The starting design is a 65-residue helical minibinder modelled against an integrase SAM-like N-terminal domain-containing protein from Rubripirellula lacrimiformis.

Target: MSVELFRQRLSRAQLHPNDLAWMPQWFDEYARLQQDDGEPLKVETSRVLAFLRSLRDRGVPAWQRLQAARAVEWYQALVLRNDEVDFVHFKQKLGELAELEKRARVAVENGGGMPGEGLPGLIDPNEPAAVRKMRARMRVLHHPKSTEQAYVGWLVRFIRHLDDENVDKYGEPEIGQFLTELAVVGEVTAGTQNQALAALLFFFGVTGRLDGTSNGRFSCPHQFEVCPQIRSSDLKPRGRGNGL

Starting design: MSEEERRSRSFRRAIRLLRHYIERAKEKGDREQLASLKEVIREMRRVGTPSERRELDELLDEIDS

Structure prediction before any mutation:
């Protein structure tokens, strides 16, 4: 059916295995709301709105609803092969809501989650490159979503301390200054400081070590809101085979 | 600009950080920090080359000494 065809075409896009796991799950949620069992399942503005609202009503945080919208966008591109629904405004609005929810710092994990609890969604392309790389590495290593969230939180705070997204050009002096400020100005506990150190050491010691996977088919930090990486050409990464 | 050079440089940086904070945690007798550093070292071992794993094992021995 439409879900099976979506899984099949996703597998040919050479996405990271974790991406292959949760994008069909979000689309399956979309499909379950449709009462029309025509094939292939249609993507229409009204259906996308109803889907996103159903997730909101269940308490799903905006950043996960954004990933759900992207899964339906990928289905539209890969299966329906059209662009009838423009996802740019959905993604922009949900991104803004995700920022507001970060500021409010509400315990949203209590109220709702993705289908398949613990499975992460697509990586948000609007996040800093270092953050996106950390998420990708943690997912390759099968870390829990809660651990990923904590480590990303520390990396984001470090980026703010630096006032520079290009984290790769910094090292021990900047990390030491950050940790000292946490202890002295922030008055954080030793346990909290240890978490910060672990997250930063993971970034420098582990994230850089898996460069081969960074060349894979991860969600790109590109400003491709129309998803150039899910154009029909991405369905057939055949490799041509004549070079080898 | 080699990816291998970048990986090696990143590893060297992480090792220097580890040694610095291991020494400080031992001076303070901070057993919780030492345990946290051991966990990071174990994560680095999972993706390390055999040479890197040997170096990381030396750090684990330093924590326990």
């Amino acid at each position: 059916m439409s879900v099976e065809l979506f899984r099949q075409r996703l597998s040919r896009a050479q996405l990271h295995p974790n991406d292959l796991a949760w994008m069909p799950q979000w689309f399956d949620e979309y499909a379950r709301l449709q009462q029309d069992d025509g094939e292939p399942l249609k993507v229409e503005t009204s259906r996308v709105l109803a889907f996103l609202r159903s997730l909101r009503d269940r308490g799903v945080p905006a950043w996960q609803r954004l990933q759900a919208a992207r899964a339906v966008e990928w289905y539209q591109a890969l299966v329906l092969r059209n662009d009838e629904v423009d996802f740019v405004h959905f993604k922009q609005k949900l991104g803004e809501l995700a920022e507001l929810e970060k500021r409010a710092r509400v315990a949203v994990e209590n109220g709702g989650g993705m289908p398949g609890e613990g499975l992460p969604g697509l990586i948000d392309p609007n996040e800093p490159a270092a953050v996106r790389k950390m998420r990708a590495r943690m997912r390759v290593l099968h870390h829990p979503k809660s651990t990923e969230q904590a480590y990303v939180g520390w990396l984001v705070r470090f980026i703010r301390h630096l006032d520079d997204e290009n984290v790769d050009k910094y090292g021990e002096p900047e990390i030491g200054q950050f940790l000292t400020e946490l202890a002295v100005v922030g008055e954080v506990t030793a346990g909290t400081q240890n978490q910060a150190l672990a997250a930063l050491l993971f970034f420098f010691g582990v994230t850089g070590r898996l460069d081969g996977t960074s060349n894979g088919r991860f969600s790109c930090p590109h400003q491709f809101e129309v998803c150039p990486q899910i154009r029909s050409s991405d369905l057939k990464p055949r490799g041509r085979g004549n070079g080898l | 600009m080699s990816e291998e050079e970048r990986r090696s440089r990143s590893f060297r940086r992480a090792i220097r950080l580890l040694r610095h904070y291991i020494e400080r945690a031992k001076e303070k007798g901070d057993r919780e920090q030492l345990a946290s550093l051991k966990e990071v070292i174990r994560e680095m071992r999972r993706v390390g080359t055999p040479s890197e794993r040997r170096e990381l094992d030396e750090l684990l021995d330093e924590i326990d000494s």

The binder's first two helices lie against a largely helical surface, covering the target's hydrophobic I175, L179, L197, L201 and F204. Its third helix reaches a target loop at R209. All structures and effects on binding here come from computer prediction, not measurement.

Each variant mutates the best design so far, initially the starting design, and replaces it only by improving on it. Residues numbered above 65 belong to the target.

Problem: Is L17→Q/L18→M/E43→D/E52→R predicted to bind better or worse than the starting design? Binder L17 packs on target E172, I175 and L201, and L18 on L201. E43 hydrogen-bonds to H143, and E52 forms a salt bridge with R209.

Solution: Worse, by prediction, and the variant cannot be placed reliably. Putting a polar group in the hydrophobic patch and a positive charge beside R209 could both hurt, but neither is tested alone.

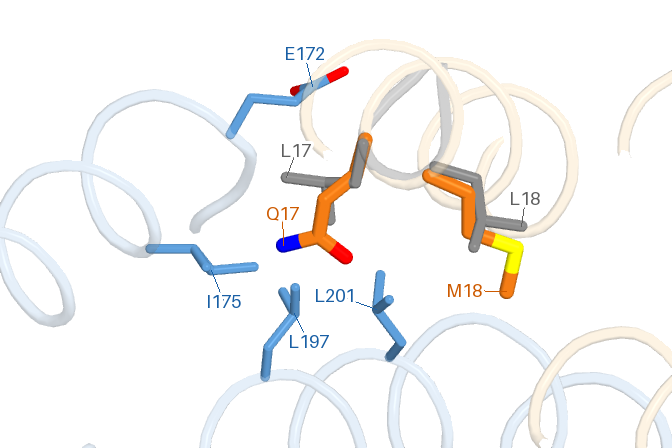
L17→Q/L18→M overlaid on the earlier pose near target E172, I175, L197 and L201, with old side chains gray, new ones orange and target residues blue. The close-ups each come from a single predicted structure, whose polar contacts are dashed; the description keeps to bonds found in a majority of the models.

Problem: What does R46→G do to predicted affinity? Binder R46 only grazes target L141 and H143.

Solution: It leaves predicted affinity about the same. Glycine just brushes S219, and the arginine seems to contribute little in this design.

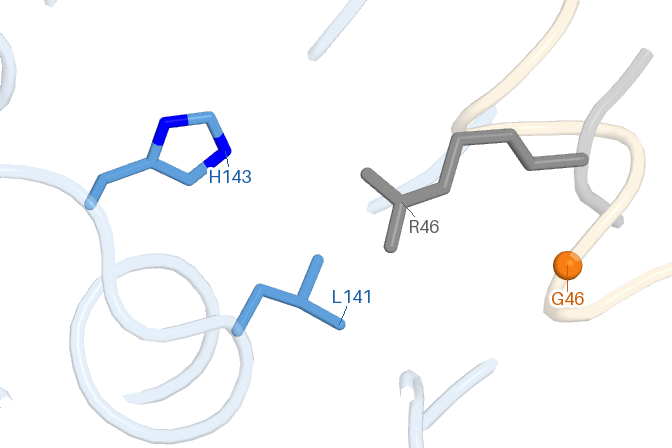
R46→G with target L141 and H143.

Problem: What is the verdict on E3→K/R6→F/R13→Y/E43→G? Binder E3 rests against the like-charged target D211, which R6 grazes. R13 hydrogen-bonds to the backbone of D168 and Y170 and packs on G171 and F204, while E43 bonds to H143.

Solution: It is predicted to be detrimental, with no dependable pose. Losing the hydrogen bonds of R13 and E43 is one possible cause.

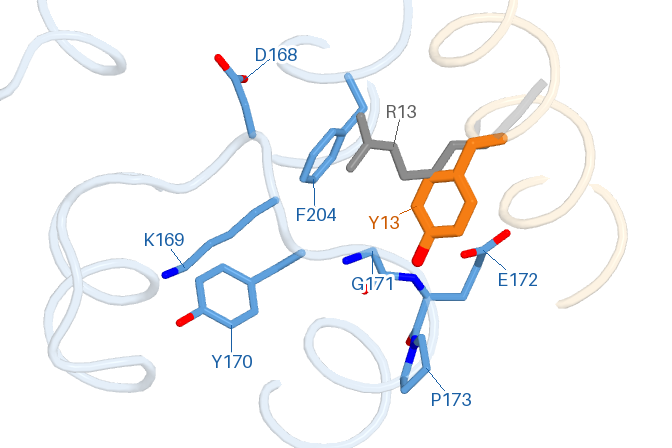
R13→Y overlaid on the earlier pose, with target D168 through P173 and F204.

Problem: Summarise the computed binding consequence of R16→Y. Binder R16 lightly touches target E172.

Solution: Modelled binding is essentially unaltered. Tyrosine packs on E172, but a ring against this charged side chain apparently adds little.

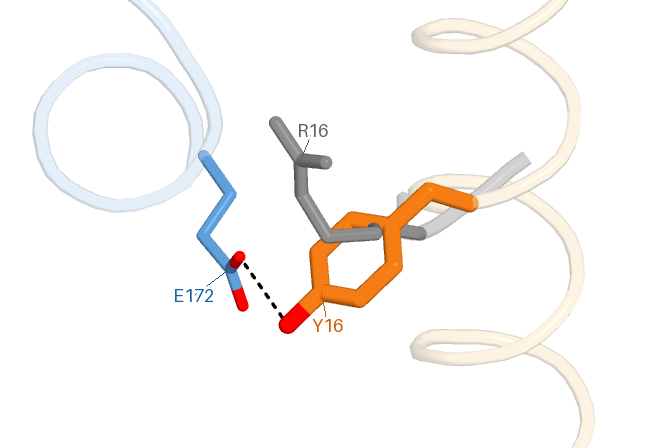
R16→Y with target E172.

Problem: What is L17→I likely to do to modelled binding? Binder L17 sits on target E172, I175 and L201.

Solution: The prediction is that it enhances binding, so I17 is carried forward. Isoleucine keeps those contacts and adds G171 and F204, suggesting that branching nearer the backbone fits this patch better. Binder Y21 gains a hydrogen bond to the G176 backbone and R46 settles onto L141, though S10 loses its bond to F204.

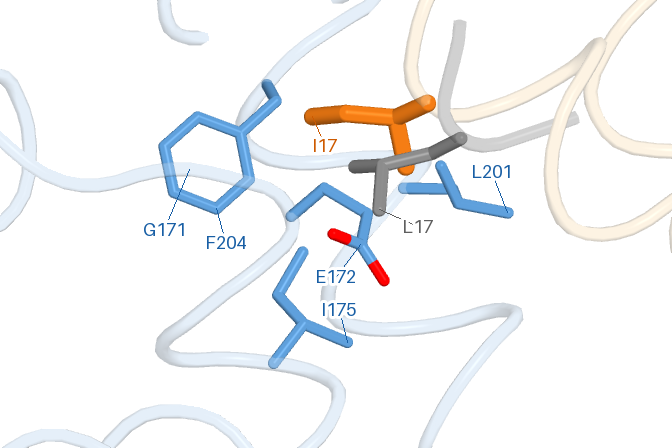
L17→I with target G171, E172, I175, L201 and F204.

Problem: Would R7→W/Y21→S/Q33→L/R46→W be expected to bind better or worse than the best design so far? Binder R7 lies near the like-charged target R209. Y21 covers I175, L179 and L197 and bonds to G176, Q33 hydrogen-bonds to N194, and R46 now bonds to the L141 backbone.

Solution: Worse, as computed, and the pose shifts. W7 packs on G205, G208 and R209, and W46 on Q229, but S21 scarcely reaches L197 and L33 cannot hydrogen-bond to N194. The new bulk probably fails to repay the lost ring and polar contacts.

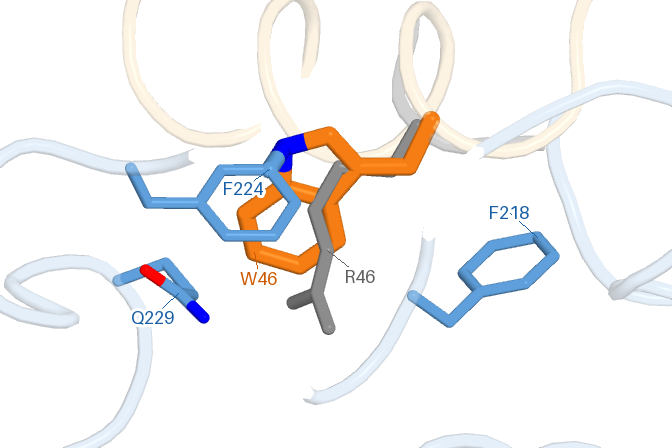
R46→W with the old binder overlaid on the new pose, near target F218, F224 and Q229.

Problem: How does F11→S affect computed affinity? Binder F11 makes only glancing contact with target R209.

Solution: It reduces predicted affinity. Serine also grazes R209, so the local contacts do not explain this. Binder R46 loses its hold on L141, hinting that the ring helps position the helices.

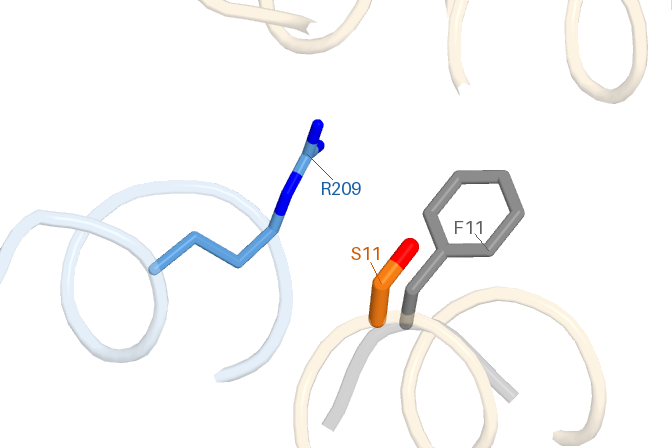
F11→S with target R209.

Problem: How do you judge R7→Q/F11→Y/L18→F/V47→W? Binder R7 and F11 lie near target R209, L18 packs on L201, and V47 on R137, L141 and V206.

Solution: It is predicted to be strongly detrimental, and no reliable pose emerges. Larger side chains at 18 and 47 may crowd the interface, though the blame cannot be assigned.

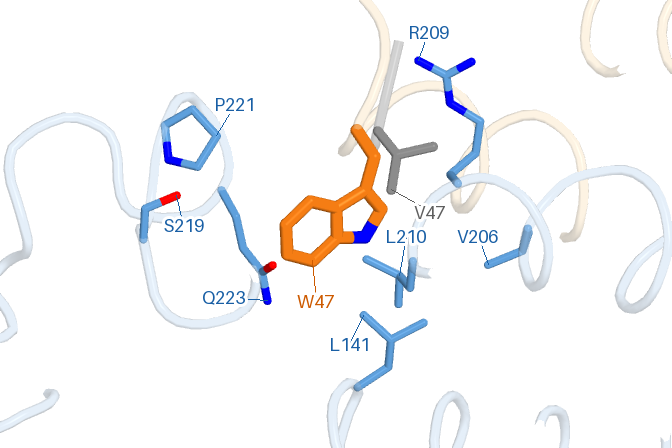
V47→W with target L141, V206, R209, L210, S219, P221 and Q223.

Problem: Sum up the modelled effect of R46→E on binding. Binder R46 packs on target L141 and hydrogen-bonds to its backbone.

Solution: Predicted binding is reduced, and the pose becomes uncertain. Glutamate cannot donate that bond and may repel the backbone oxygen. Glycine was tolerated here, but before the bond had formed and without adding negative charge.

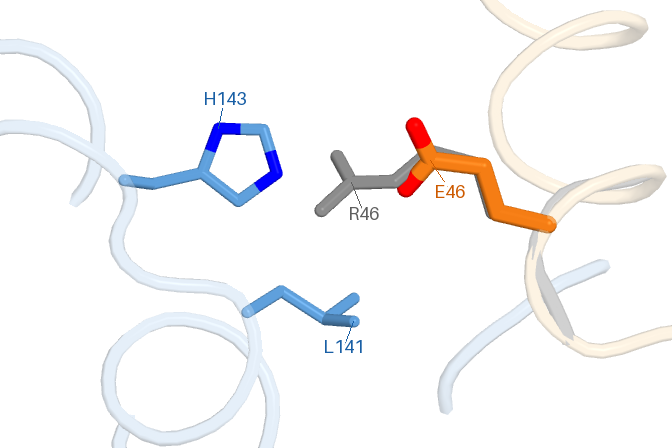
R46→E overlaid on the earlier pose, with target L141 and H143.

Problem: What would you expect from I17→V/E32→I/L37→V/E52→Q? Binder I17 spans target G171, E172, I175, L201 and F204, and E52 pairs with R209. E32 grazes G191 and N194, and L37 grazes L197 and L201.

Solution: Binding is expected to be greatly diminished, with no trustworthy pose. Trimming I17 and neutralising E52 are plausible causes, unresolved in this combination.

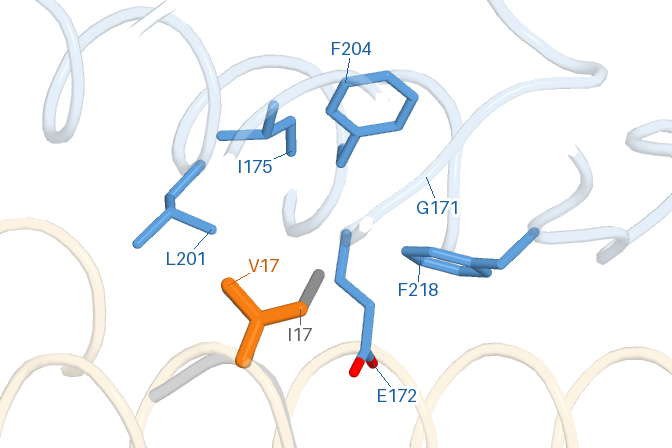
I17→V with target G171, E172, I175, L201, F204 and F218.

Problem: Would E3→K/A14→S/E32→D/E43→P improve or weaken predicted binding? Binder E3 touches target D211, A14 brushes F204 and G205, and E32 brushes G191 and N194. E43 bonds to H143 and packs on F202.

Solution: Predicted binding is far worse, and the binder has no clear placement. Proline is a natural suspect, since it removes the H143 bond and tends to disrupt helices.

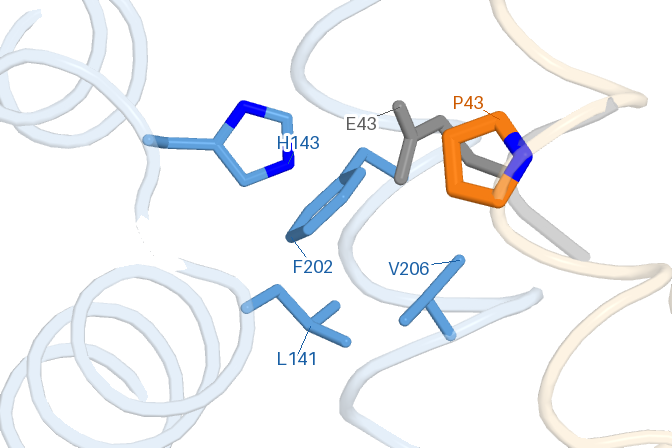
E43→P overlaid on the earlier pose, with target L141, H143, F202 and V206.

Problem: What does E3→D/R6→L/R13→K/L37→Y do to modelled affinity? Binder E3 touches target D211, and R6 forms a salt bridge with it. R13 bonds to the D168 backbone and packs on F204, while L37 skims L197 and L201.

Solution: Computed affinity hardly moves. D3 and L6 lose steady target contact, K13 bonds to the backbone of D168 and Y170, and Y37 packs on L197. Lysine appears able to fill arginine's role, although gains and losses may be cancelling.

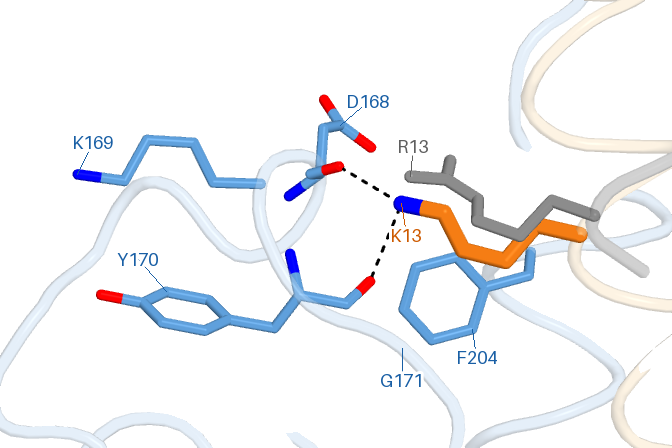
R13→K with target D168, K169, Y170, G171 and F204.

Problem: What is your verdict on E32→D? Binder E32 lightly contacts target G191 and N194.

Solution: It is neutral in the prediction. The shorter acid still brushes N194, consistent with a peripheral position. This also makes it a less likely culprit in the earlier variant containing E43→P.

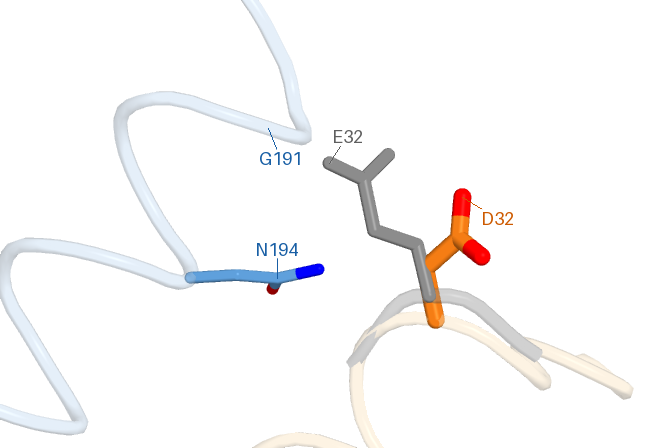
E32→D with target G191 and N194.

Problem: Summarise what V40→S means for computed binding. Binder V40 packs on target A198 and L201.

Solution: Predicted binding is enhanced, and S40 joins the best design so far. Serine retains only L201, but binder S10 regains its bond to the F204 backbone, R13 packs on G171 and V47 reaches L210. A smaller residue may let the helices seat better.

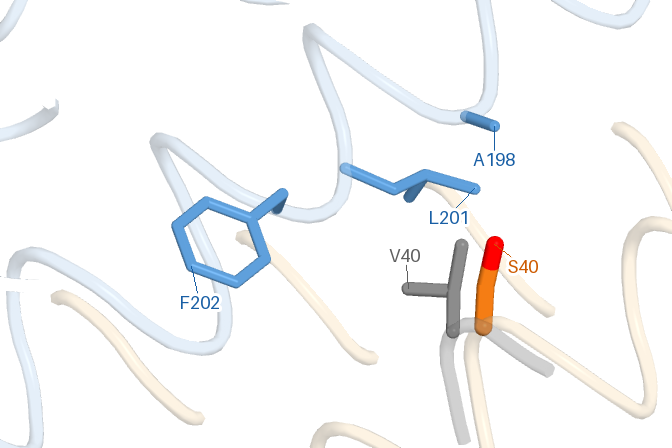
V40→S with target A198, L201 and F202.

Problem: What is L56→E likely to do? Binder L56, on the third helix, only just reaches target R209.

Solution: It is predicted to enhance binding greatly, and E56 is kept. Glutamate forms a salt bridge with R209, and binder M44 now packs on that arginine too. An acid probably complements this positive charge as leucine could not.

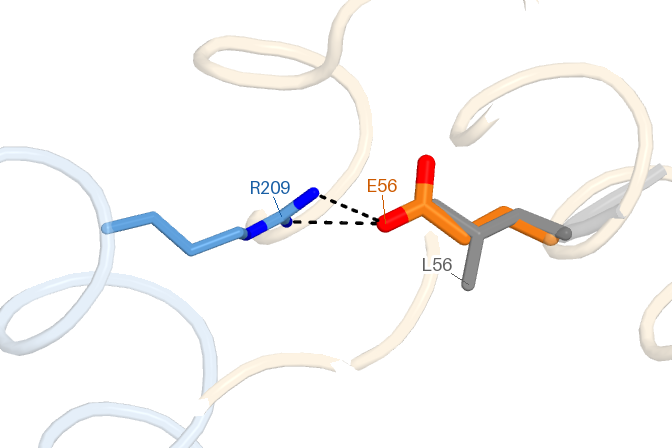
L56→E with target R209.

Problem: Is Y21→F/R31→Q/Q33→R/S36→T predicted to bind better or worse than the best design so far? Binder Y21 covers target I175, L179 and L197, and R31 has no lasting target contact. Q33 hydrogen-bonds to N194, and S36 packs against it.

Solution: Better, by prediction, so all four are kept. F21 preserves the ring's packing, R33 keeps the N194 bond and packs on L197, and T36 adds A198, while Q31 stays clear of the target. Binder R16 gains a salt bridge with E172 as H20 loses its bond there. The added packing may help, but no single mutation can be credited.

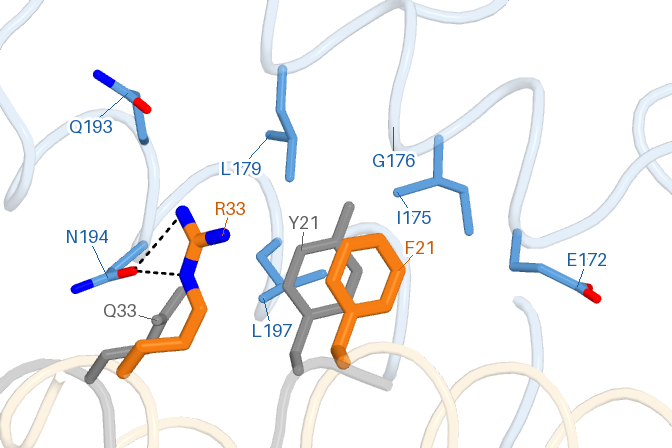
Y21→F/Q33→R with target E172, I175, G176, L179, Q193, N194 and L197.

That variant is the best design overall, predicted to bind far better than the start and with a confidently modelled interface.

Final design: MSEEERRSRSFRRAIRILRHFIERAKEKGDQERLATLKESIREMRRVGTPSERREEDELLDEIDS

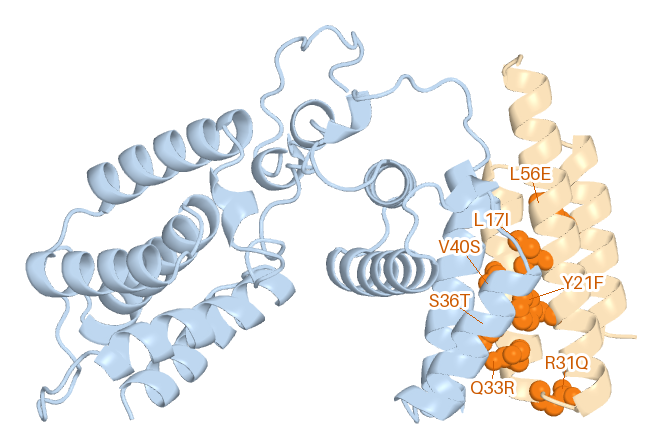
The final complex, with the target pale blue, the binder pale orange and side chains that differ from the start as orange spheres.

The predictions favor a close hydrophobic fit over target I175, L179, L197, L201 and F204, with isoleucine at binder position 17 and a small serine at 40. The better designs also keep leucine at 18, an aromatic ring at 21 and phenylalanine at 11. At the edge, they favor acids facing target R209: E56 gives the largest predicted gain, alongside the existing E52.

The surrounding polar contacts use arginine or lysine at binder 13 for the target's D168 backbone, a hydrogen-bonding side chain at 33 for N194, glutamate at 43 for H143 and arginine at 46 for the L141 backbone. Positions 16 and 32 tolerate the single mutations tried.

The predictions argue against serine at 11 and glutamate at 46. With less certainty, because these occur only in combinations, they also discourage replacing E43 or E52, making 17 smaller or polar, removing the ring at 21 and adding bulk at 18 or 47.